Side-chain replacements in a nanobody against an archaeal acylphosphatase

Target acylphosphatase: MQIRAIAIVHGKVQGVGFRAATRALALDLGVKGYVENLSDGTVRVVAEAEEDIMENFLKCIEARELFGKNIVSKMDVTRENATGEFNDFSILR

Starting nanobody (VHH): QVQLVESGGGLVQPGGSLRLSCAASRSISSMTTVGWYRQAPGKERESVASHIGRSYKDYADSVKGRFTISRDNAKNTVYLQMNSLKPEDTAVYYCTTFDLRSGAFSWGQGTQVTVSS

The site was a mostly helical face of the target. One stretch supplied Ala20, Ala21, Ala24, Leu25, Asp28 and Leu29, and another supplied Asn56, Lys59, Cys60 and the run from Ala63 to Gly68. The nanobody met it with all three CDRs and framework residues including Tyr37 and Trp107. Numbering is sequential along each chain and follows no antibody scheme. All structures and binding outcomes here were computed, and none was measured. Each variant was built on the best design so far and compared with it, and every replacement was in the nanobody.

The first variant combined G103F and F105H in CDR3. Gly103 had only grazed the target's Asn56 and Lys59, while Phe105 rested against its Ala63, Glu65 and Leu66. Predicted affinity decreased sharply, and the pair was dropped. The model could not place this variant reliably. Added bulk at 103 or a more polar ring at 105 could have been responsible.

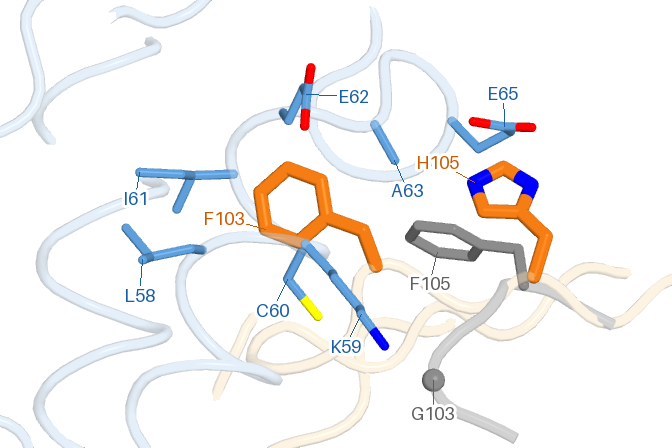
G103F and F105H laid onto the earlier pose near target Lys59, Cys60, Ala63 and Glu65, with old side chains gray, new ones orange and target residues blue. Each close-up shows one of several predicted models, with close polar atoms joined by dashes; the text follows the consensus of the predictions, so the two can differ.

S50M replaced a CDR2 serine that lightly touched the target's Leu66. Predicted affinity increased, and this became the best design so far. Met50 itself only brushed target Glu65 and Leu66. However, the nanobody's Tyr37 gained contact with target Gly68, including a backbone hydrogen bond, and its Phe105 reached target Cys60. The longer, nonpolar side chain may have helped indirectly, by settling its neighbors against the target.

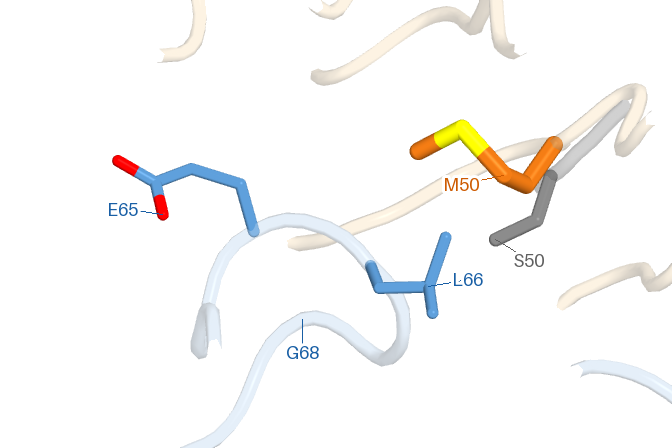
S50M with target Glu65, Leu66 and Gly68.

Next came M50P with Y56L, both in CDR2. Met50 had its light contacts with target Glu65 and Leu66, and Tyr56 covered the target's Ala20, Ala21 and Ala24. By the model, this variant was much less likely to bind, and it was discarded. No dependable pose emerged. Proline lacks a backbone NH and may have disturbed the strand at position 50, but the result said little about either replacement alone.

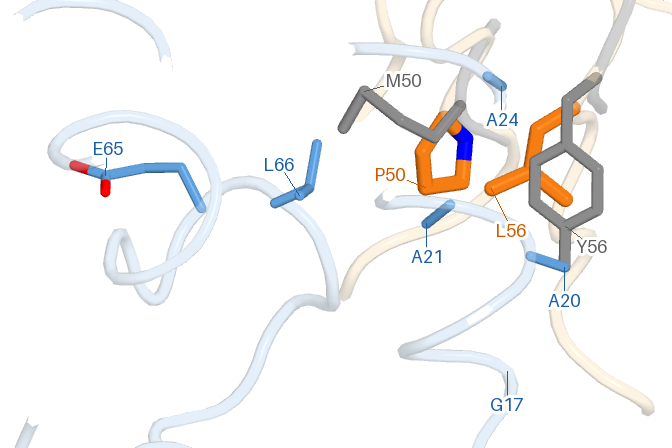
M50P and Y56L laid onto the earlier pose, with target Ala20, Ala21, Ala24, Glu65 and Leu66.

Y56T changed only the nanobody tyrosine lying over those target alanines. It was computed to be strongly unfavorable, so Tyr56 stayed. The binding pose became uncertain. Threonine is short, polar and branched next to the backbone, and probably could not cover that flat, nonpolar patch.

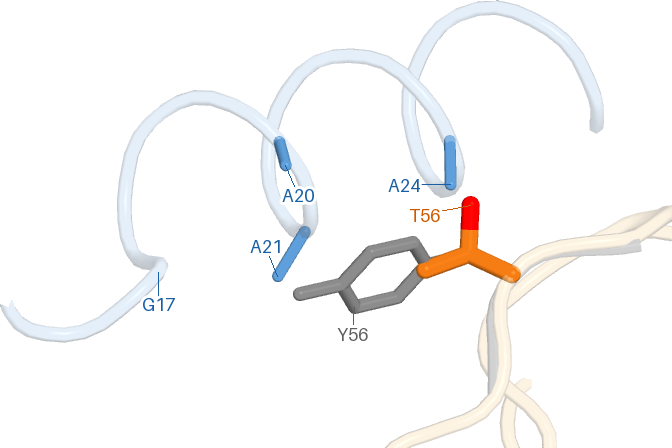
Y56T laid onto the earlier pose, with target Gly17, Ala20, Ala21 and Ala24.

F105Y added a hydroxyl to the ring that contacted the target's Cys60, Ala63, Glu65 and Leu66. Predicted affinity fell steeply, and Phe105 was retained. Tyr105 kept target Ala63 and Glu65 but lost Cys60 and Leu66, and the nanobody's Phe98 came away from target Asn56. The space seemingly had no room or no hydrogen-bonding partner for the hydroxyl.

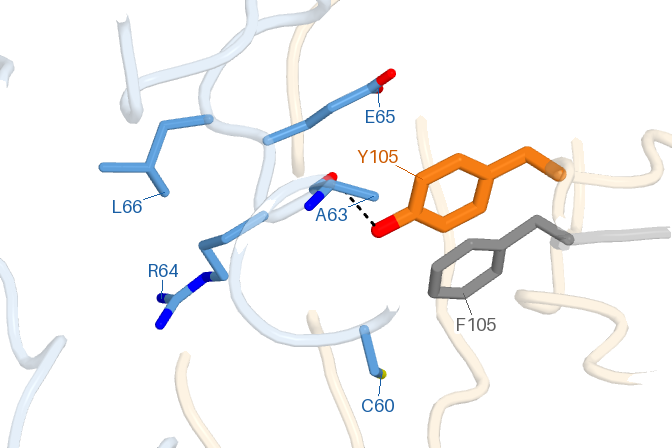
F105Y with target Cys60, Ala63, Arg64, Glu65 and Leu66.

Another variant paired T32G with Y56H. In CDR1, Thr32 lay against the target's Leu25 and Leu29 and hydrogen-bonded to its Asp28, while Tyr56 covered the target's alanine patch. The model rated the pair far less likely to bind, and neither was kept. It gave no trustworthy structure for the complex. Glycine removes a side chain and loosens a loop, and histidine is a polar cover for alanines, so either could have hurt.

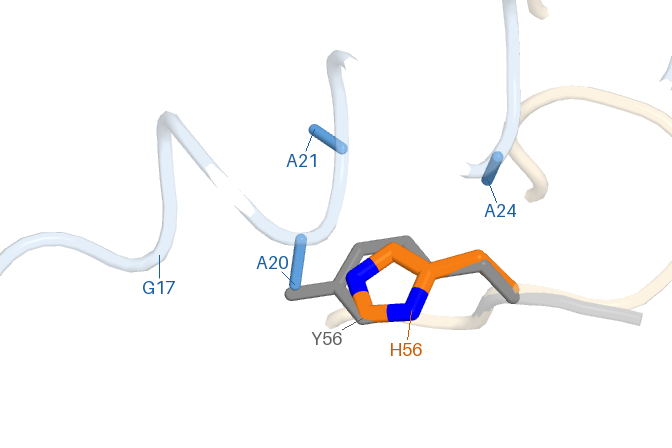
Y56H with target Gly17, Ala20, Ala21 and Ala24.

G53S and F105A were tried together. Gly53 in CDR2 skimmed the target's Ala24 and Asp28, and Phe105 sat against its Cys60, Ala63, Glu65 and Leu66. A large decrease in predicted affinity followed, and the variant was set aside. Its placement on the target was unresolved. Removing the ring plausibly left a cavity, though serine could also have crowded the loop.

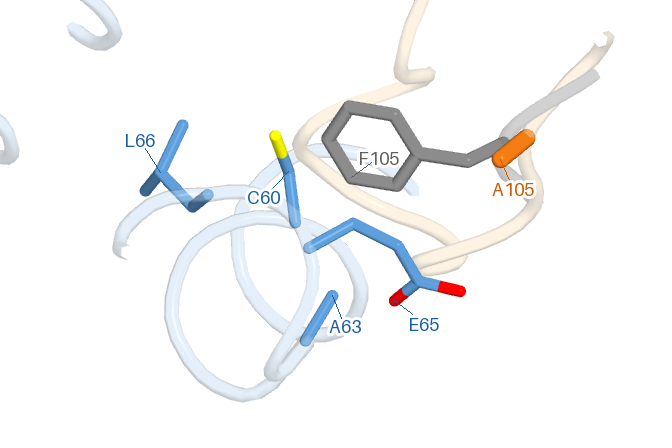
F105A laid onto the earlier pose, with target Cys60, Ala63, Glu65 and Leu66.

L100F with F105I moved an aromatic ring within CDR3. Leu100 touched the target's Asn56 and made a backbone hydrogen bond with it, and Phe105 had the same partners as before. The combination was computed to be highly unfavorable and was dropped. Phe100 kept the hydrogen bond and leaned on target Leu29, while Ile105 lost target Cys60 and Ala63. The nanobody's Phe98 gained target Leu66, but its Tyr37 lost target Gly68 and its Ile52 lost target Ala21. These scattered changes suggested a shifted fit, which could not be assigned to one replacement.

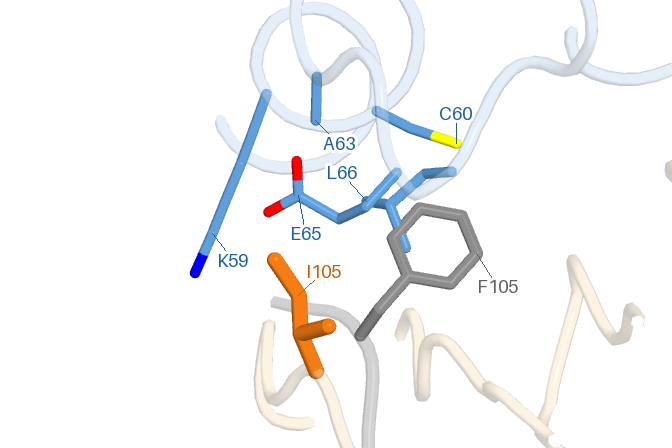
F105I with target Lys59, Cys60, Ala63, Glu65 and Leu66.

L100I swapped the leucine beside the target's Asn56 for its isomer. Predicted affinity decreased, so Leu100 stayed. Ile100 preserved both the contact and the hydrogen bond with target Asn56 and added target Leu29, but the nanobody's Phe105 lost target Cys60. Branching closer to the backbone may have nudged CDR3 at a cost that the new contact did not repay.

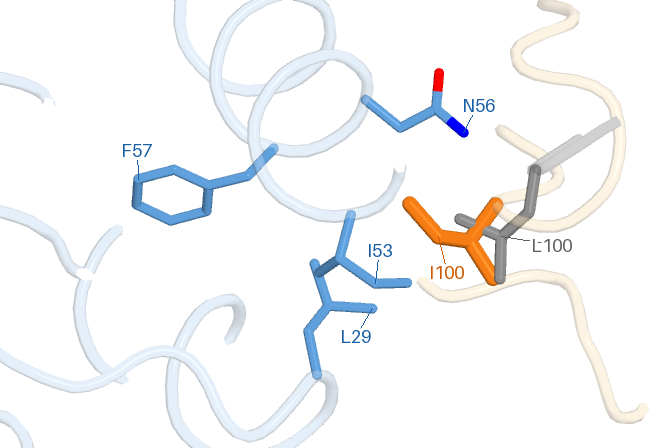
L100I with target Leu29, Ile53, Asn56 and Phe57.

T32P replaced the threonine that touched the target's Leu25 and Leu29 and hydrogen-bonded to its Asp28. By the model, the variant was more likely to bind, and it became the best design so far. Pro32 kept both leucine contacts without the hydrogen bond, which was evidently dispensable. Its nonpolar ring probably suited the leucines, and it may also have stiffened CDR1 in a useful shape.

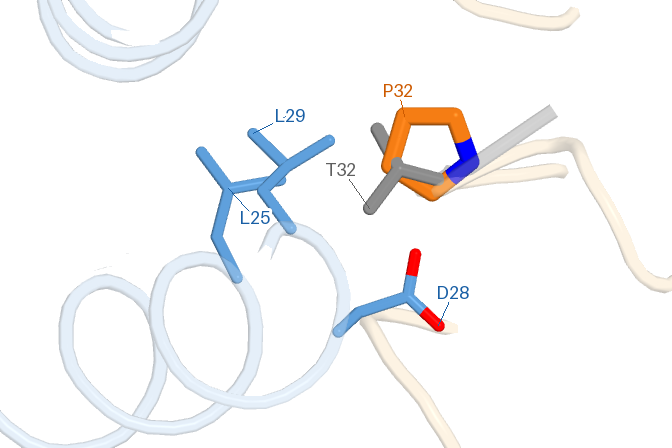
T32P with target Leu25, Asp28 and Leu29.

D58Y replaced a CDR2 aspartate lying against the target's Phe67. Predicted affinity was essentially unchanged, and Asp58 was kept. Tyr58 touched the same phenylalanine and nothing new. An aromatic partner might seem the better match, but this position was probably too peripheral for it to matter.

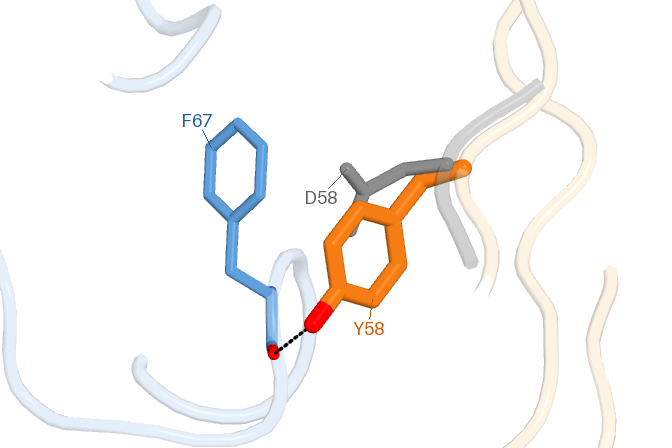
D58Y with target Phe67.

M31I altered a CDR1 methionine that made only glancing contact with the target's Asp28. The replacement was computed to be very unfavorable and was not kept. Ile31 had no consistent contact with the target. Losing so faint a contact hardly explains the size of the effect, and the methionine may instead have supported the loop's shape.

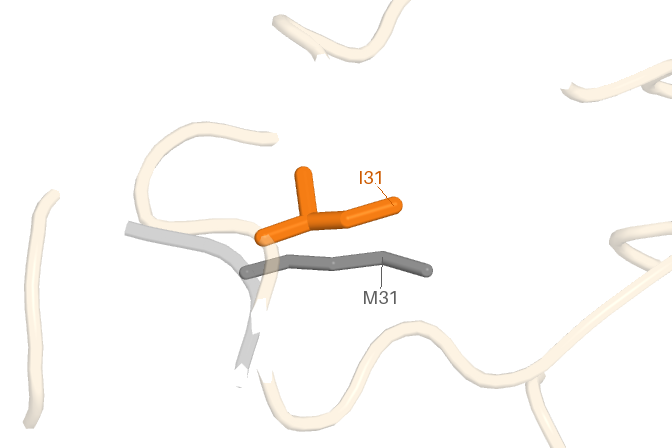
M31I, with no target residue close enough to be drawn.

Y56I and F105N changed the residue over the target's alanines and the ring against its Cys60, Ala63, Glu65 and Leu66. Predicted affinity dropped a long way, and both were discarded. The model did not settle on a credible pose. A small polar amide was a doubtful substitute for the ring at 105, and isoleucine may have fitted poorly at 56, but their effects could not be separated.

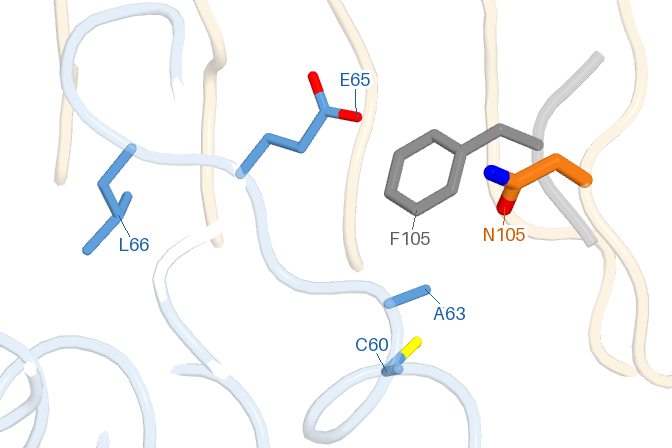
F105N with target Cys60, Ala63, Glu65 and Leu66.

T33V was then combined with Y56L. Thr33 in CDR1 contacted the target's Leu66, and Tyr56 still lay on its Ala20, Ala21 and Ala24. This pair was computed to be favorable and became the best design so far. Val33 and Leu56 kept their predecessors' partners, although the nanobody's Phe105 lost target Leu66. Valine has threonine's shape with a methyl in place of the hydroxyl, which should suit a leucine neighbor, and leucine offers a nonpolar cover for alanines. Neither can take the credit alone. Since Leu56 was tolerated here, proline became the likelier cause of the earlier M50P and Y56L result.

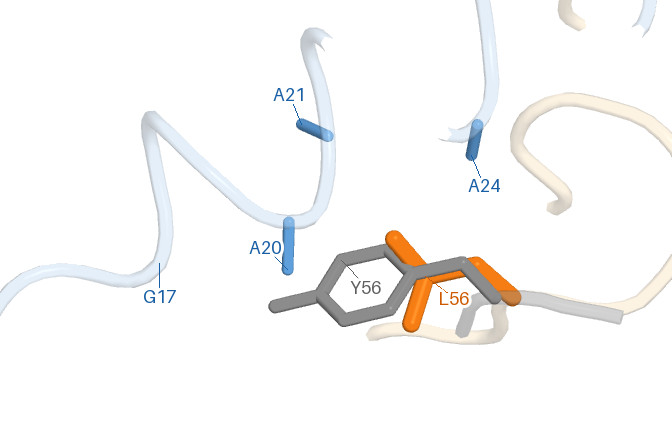
Y56L with target Gly17, Ala20, Ala21 and Ala24.

L56W came with L100S. Leu56 covered the target's alanines, while Leu100 touched its Leu29 and Asn56 and kept the backbone hydrogen bond to the latter. The model judged this variant much less likely to bind, so both leucines stayed. Trp56 still covered the alanines, and the nanobody's Pro32 and Ile52 picked up contacts along that helix. Ser100 retained only the hydrogen bond. Lost nonpolar contact at 100 was a plausible cause, though tryptophan's bulk could have contributed.

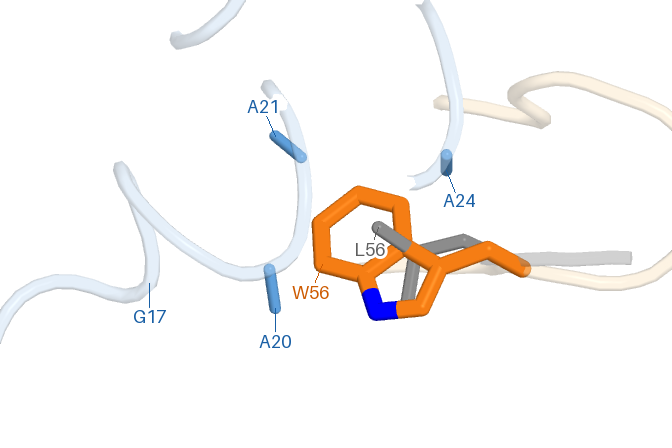
L56W with target Gly17, Ala20, Ala21 and Ala24.

F98L shrank the CDR3 residue that spanned the target's Asn56, Lys59 and Cys60. Predicted affinity decreased greatly, and Phe98 was retained. Leu98 touched target Cys60 and Ala63 instead. The nanobody's Leu100 lost target Leu29, and its backbone hydrogen bond moved from target Asn56 to Lys59. The nanobody's Tyr37 stopped resting on target Glu65, and its Arg54 formed a salt bridge with target Asp28. The broad ring had probably held CDR3 in register, and the new salt bridge did not make up for it.

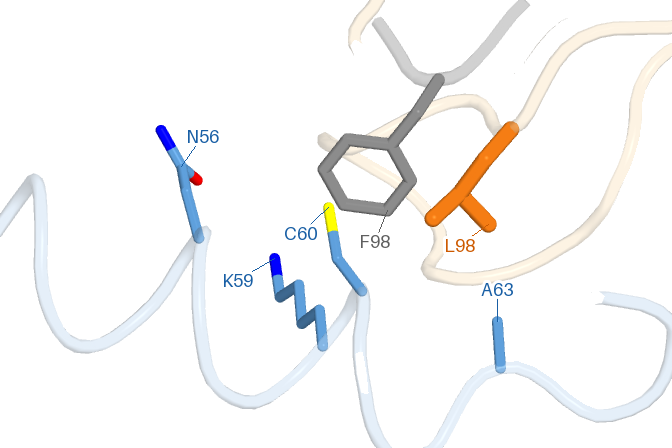
F98L with target Asn56, Lys59, Cys60 and Ala63.

D58Y was tried again in the updated design, where Asp58 only just reached the target's Phe67. It was computed to be about neutral, and the aspartate stayed. This time Tyr58 made no lasting target contact, consistent with a position at the rim.

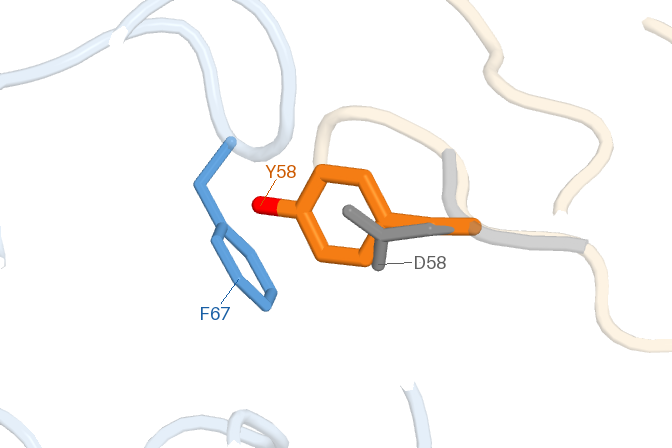
D58Y with target Phe67.

R54Y was paired with F98L. Arg54 in CDR2 grazed the target's Asp28, and Phe98 lay across its Asn56, Lys59 and Cys60. By the model, binding became far less likely, and the pair was dropped. The pose could not be established. F98L had been costly alone, and tyrosine could not form the salt bridge seen in that variant, but the separate effect of R54Y remained unknown.

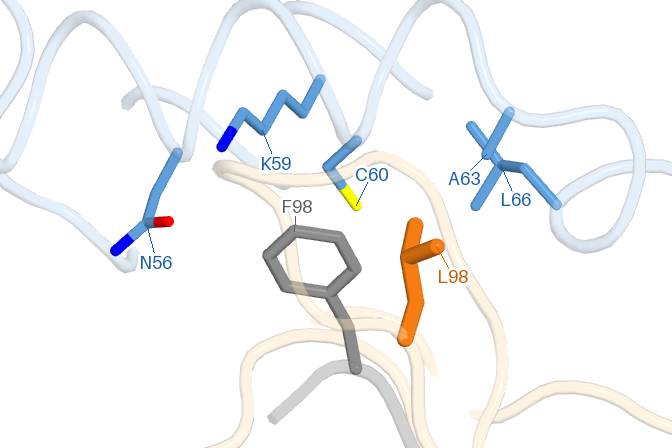
F98L laid onto the earlier pose, with target Asn56, Lys59, Cys60, Ala63 and Leu66.

V33I added one carbon to the valine touching the target's Leu66. The decrease in predicted affinity was large, and Val33 was kept. Ile33 reached target Leu25 as well as Leu66, but the nanobody's Pro32 and Leu100 both lost target Leu29. The nanobody's Phe98 slid from target Asn56 toward Ala63, and its Arg54 again paired with target Asp28. A space that accepted threonine and valine was probably overfilled, displacing the neighboring loops.

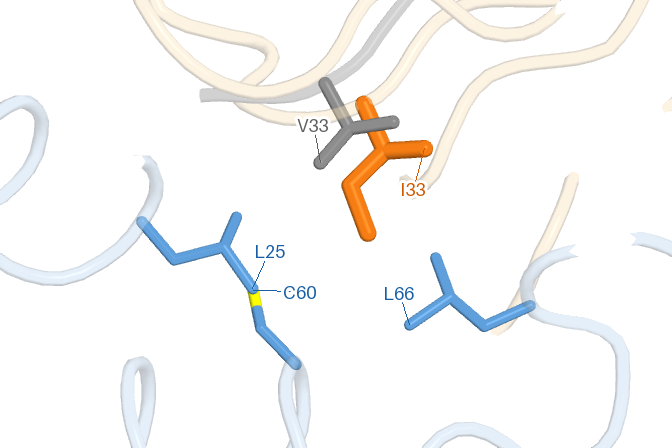
V33I with target Leu25, Cys60 and Leu66.

The best design overall carried T32P, T33V, S50M and Y56L. Its interface was modelled with confidence, and its predicted affinity was far higher than that of the starting nanobody.

Final nanobody: QVQLVESGGGLVQPGGSLRLSCAASRSISSMPVVGWYRQAPGKERESVAMHIGRSLKDYADSVKGRFTISRDNAKNTVYLQMNSLKPEDTAVYYCTTFDLRSGAFSWGQGTQVTVSS

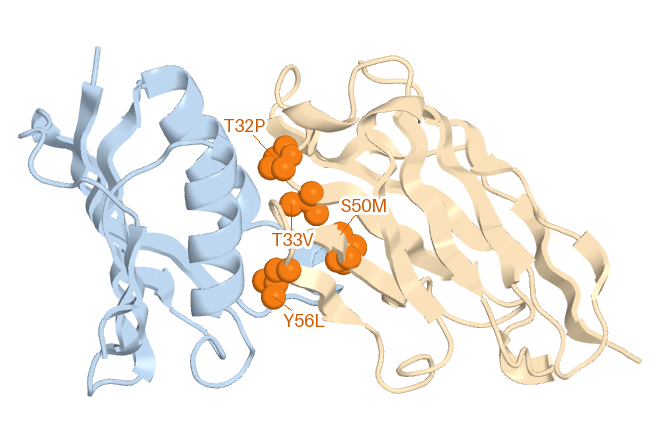
The whole final complex, with the target pale blue, the nanobody pale orange and the side chains that differ from the start as orange spheres.

Against this target, the predictions favored closely fitted nonpolar side chains. On the first helix, that meant the nanobody's Pro32 against target Leu29 and its Leu56 over target Ala20, Ala21 and Ala24, where tyrosine also served. Target Leu66 was met by the nanobody's compact Val33 and by its Ile52, which also touched target Ala21 and Leu25 and was never varied. Methionine was favored at nanobody positions 31 and 50 despite little direct contact.

In CDR3, the predictions favored Phe98 across target Asn56, Lys59 and Cys60, Leu100 against target Leu29 and Asn56, and Phe105 by target Ala63 and Glu65. The framework's Tyr37 hydrogen-bonded to the target backbone at Glu65 and Gly68, and its Trp107 rested on target Glu65, though neither was tested.

The nanobody replacements that the predictions argued against individually were isoleucine at 31, 33 or 100, threonine at 56, leucine at 98 and tyrosine at 105, while tyrosine at 58 offered nothing. Polar contacts with target Asp28 did not appear worth pursuing at the expense of fit, and extra contacts brought no predicted gain when CDR3 was displaced along with them.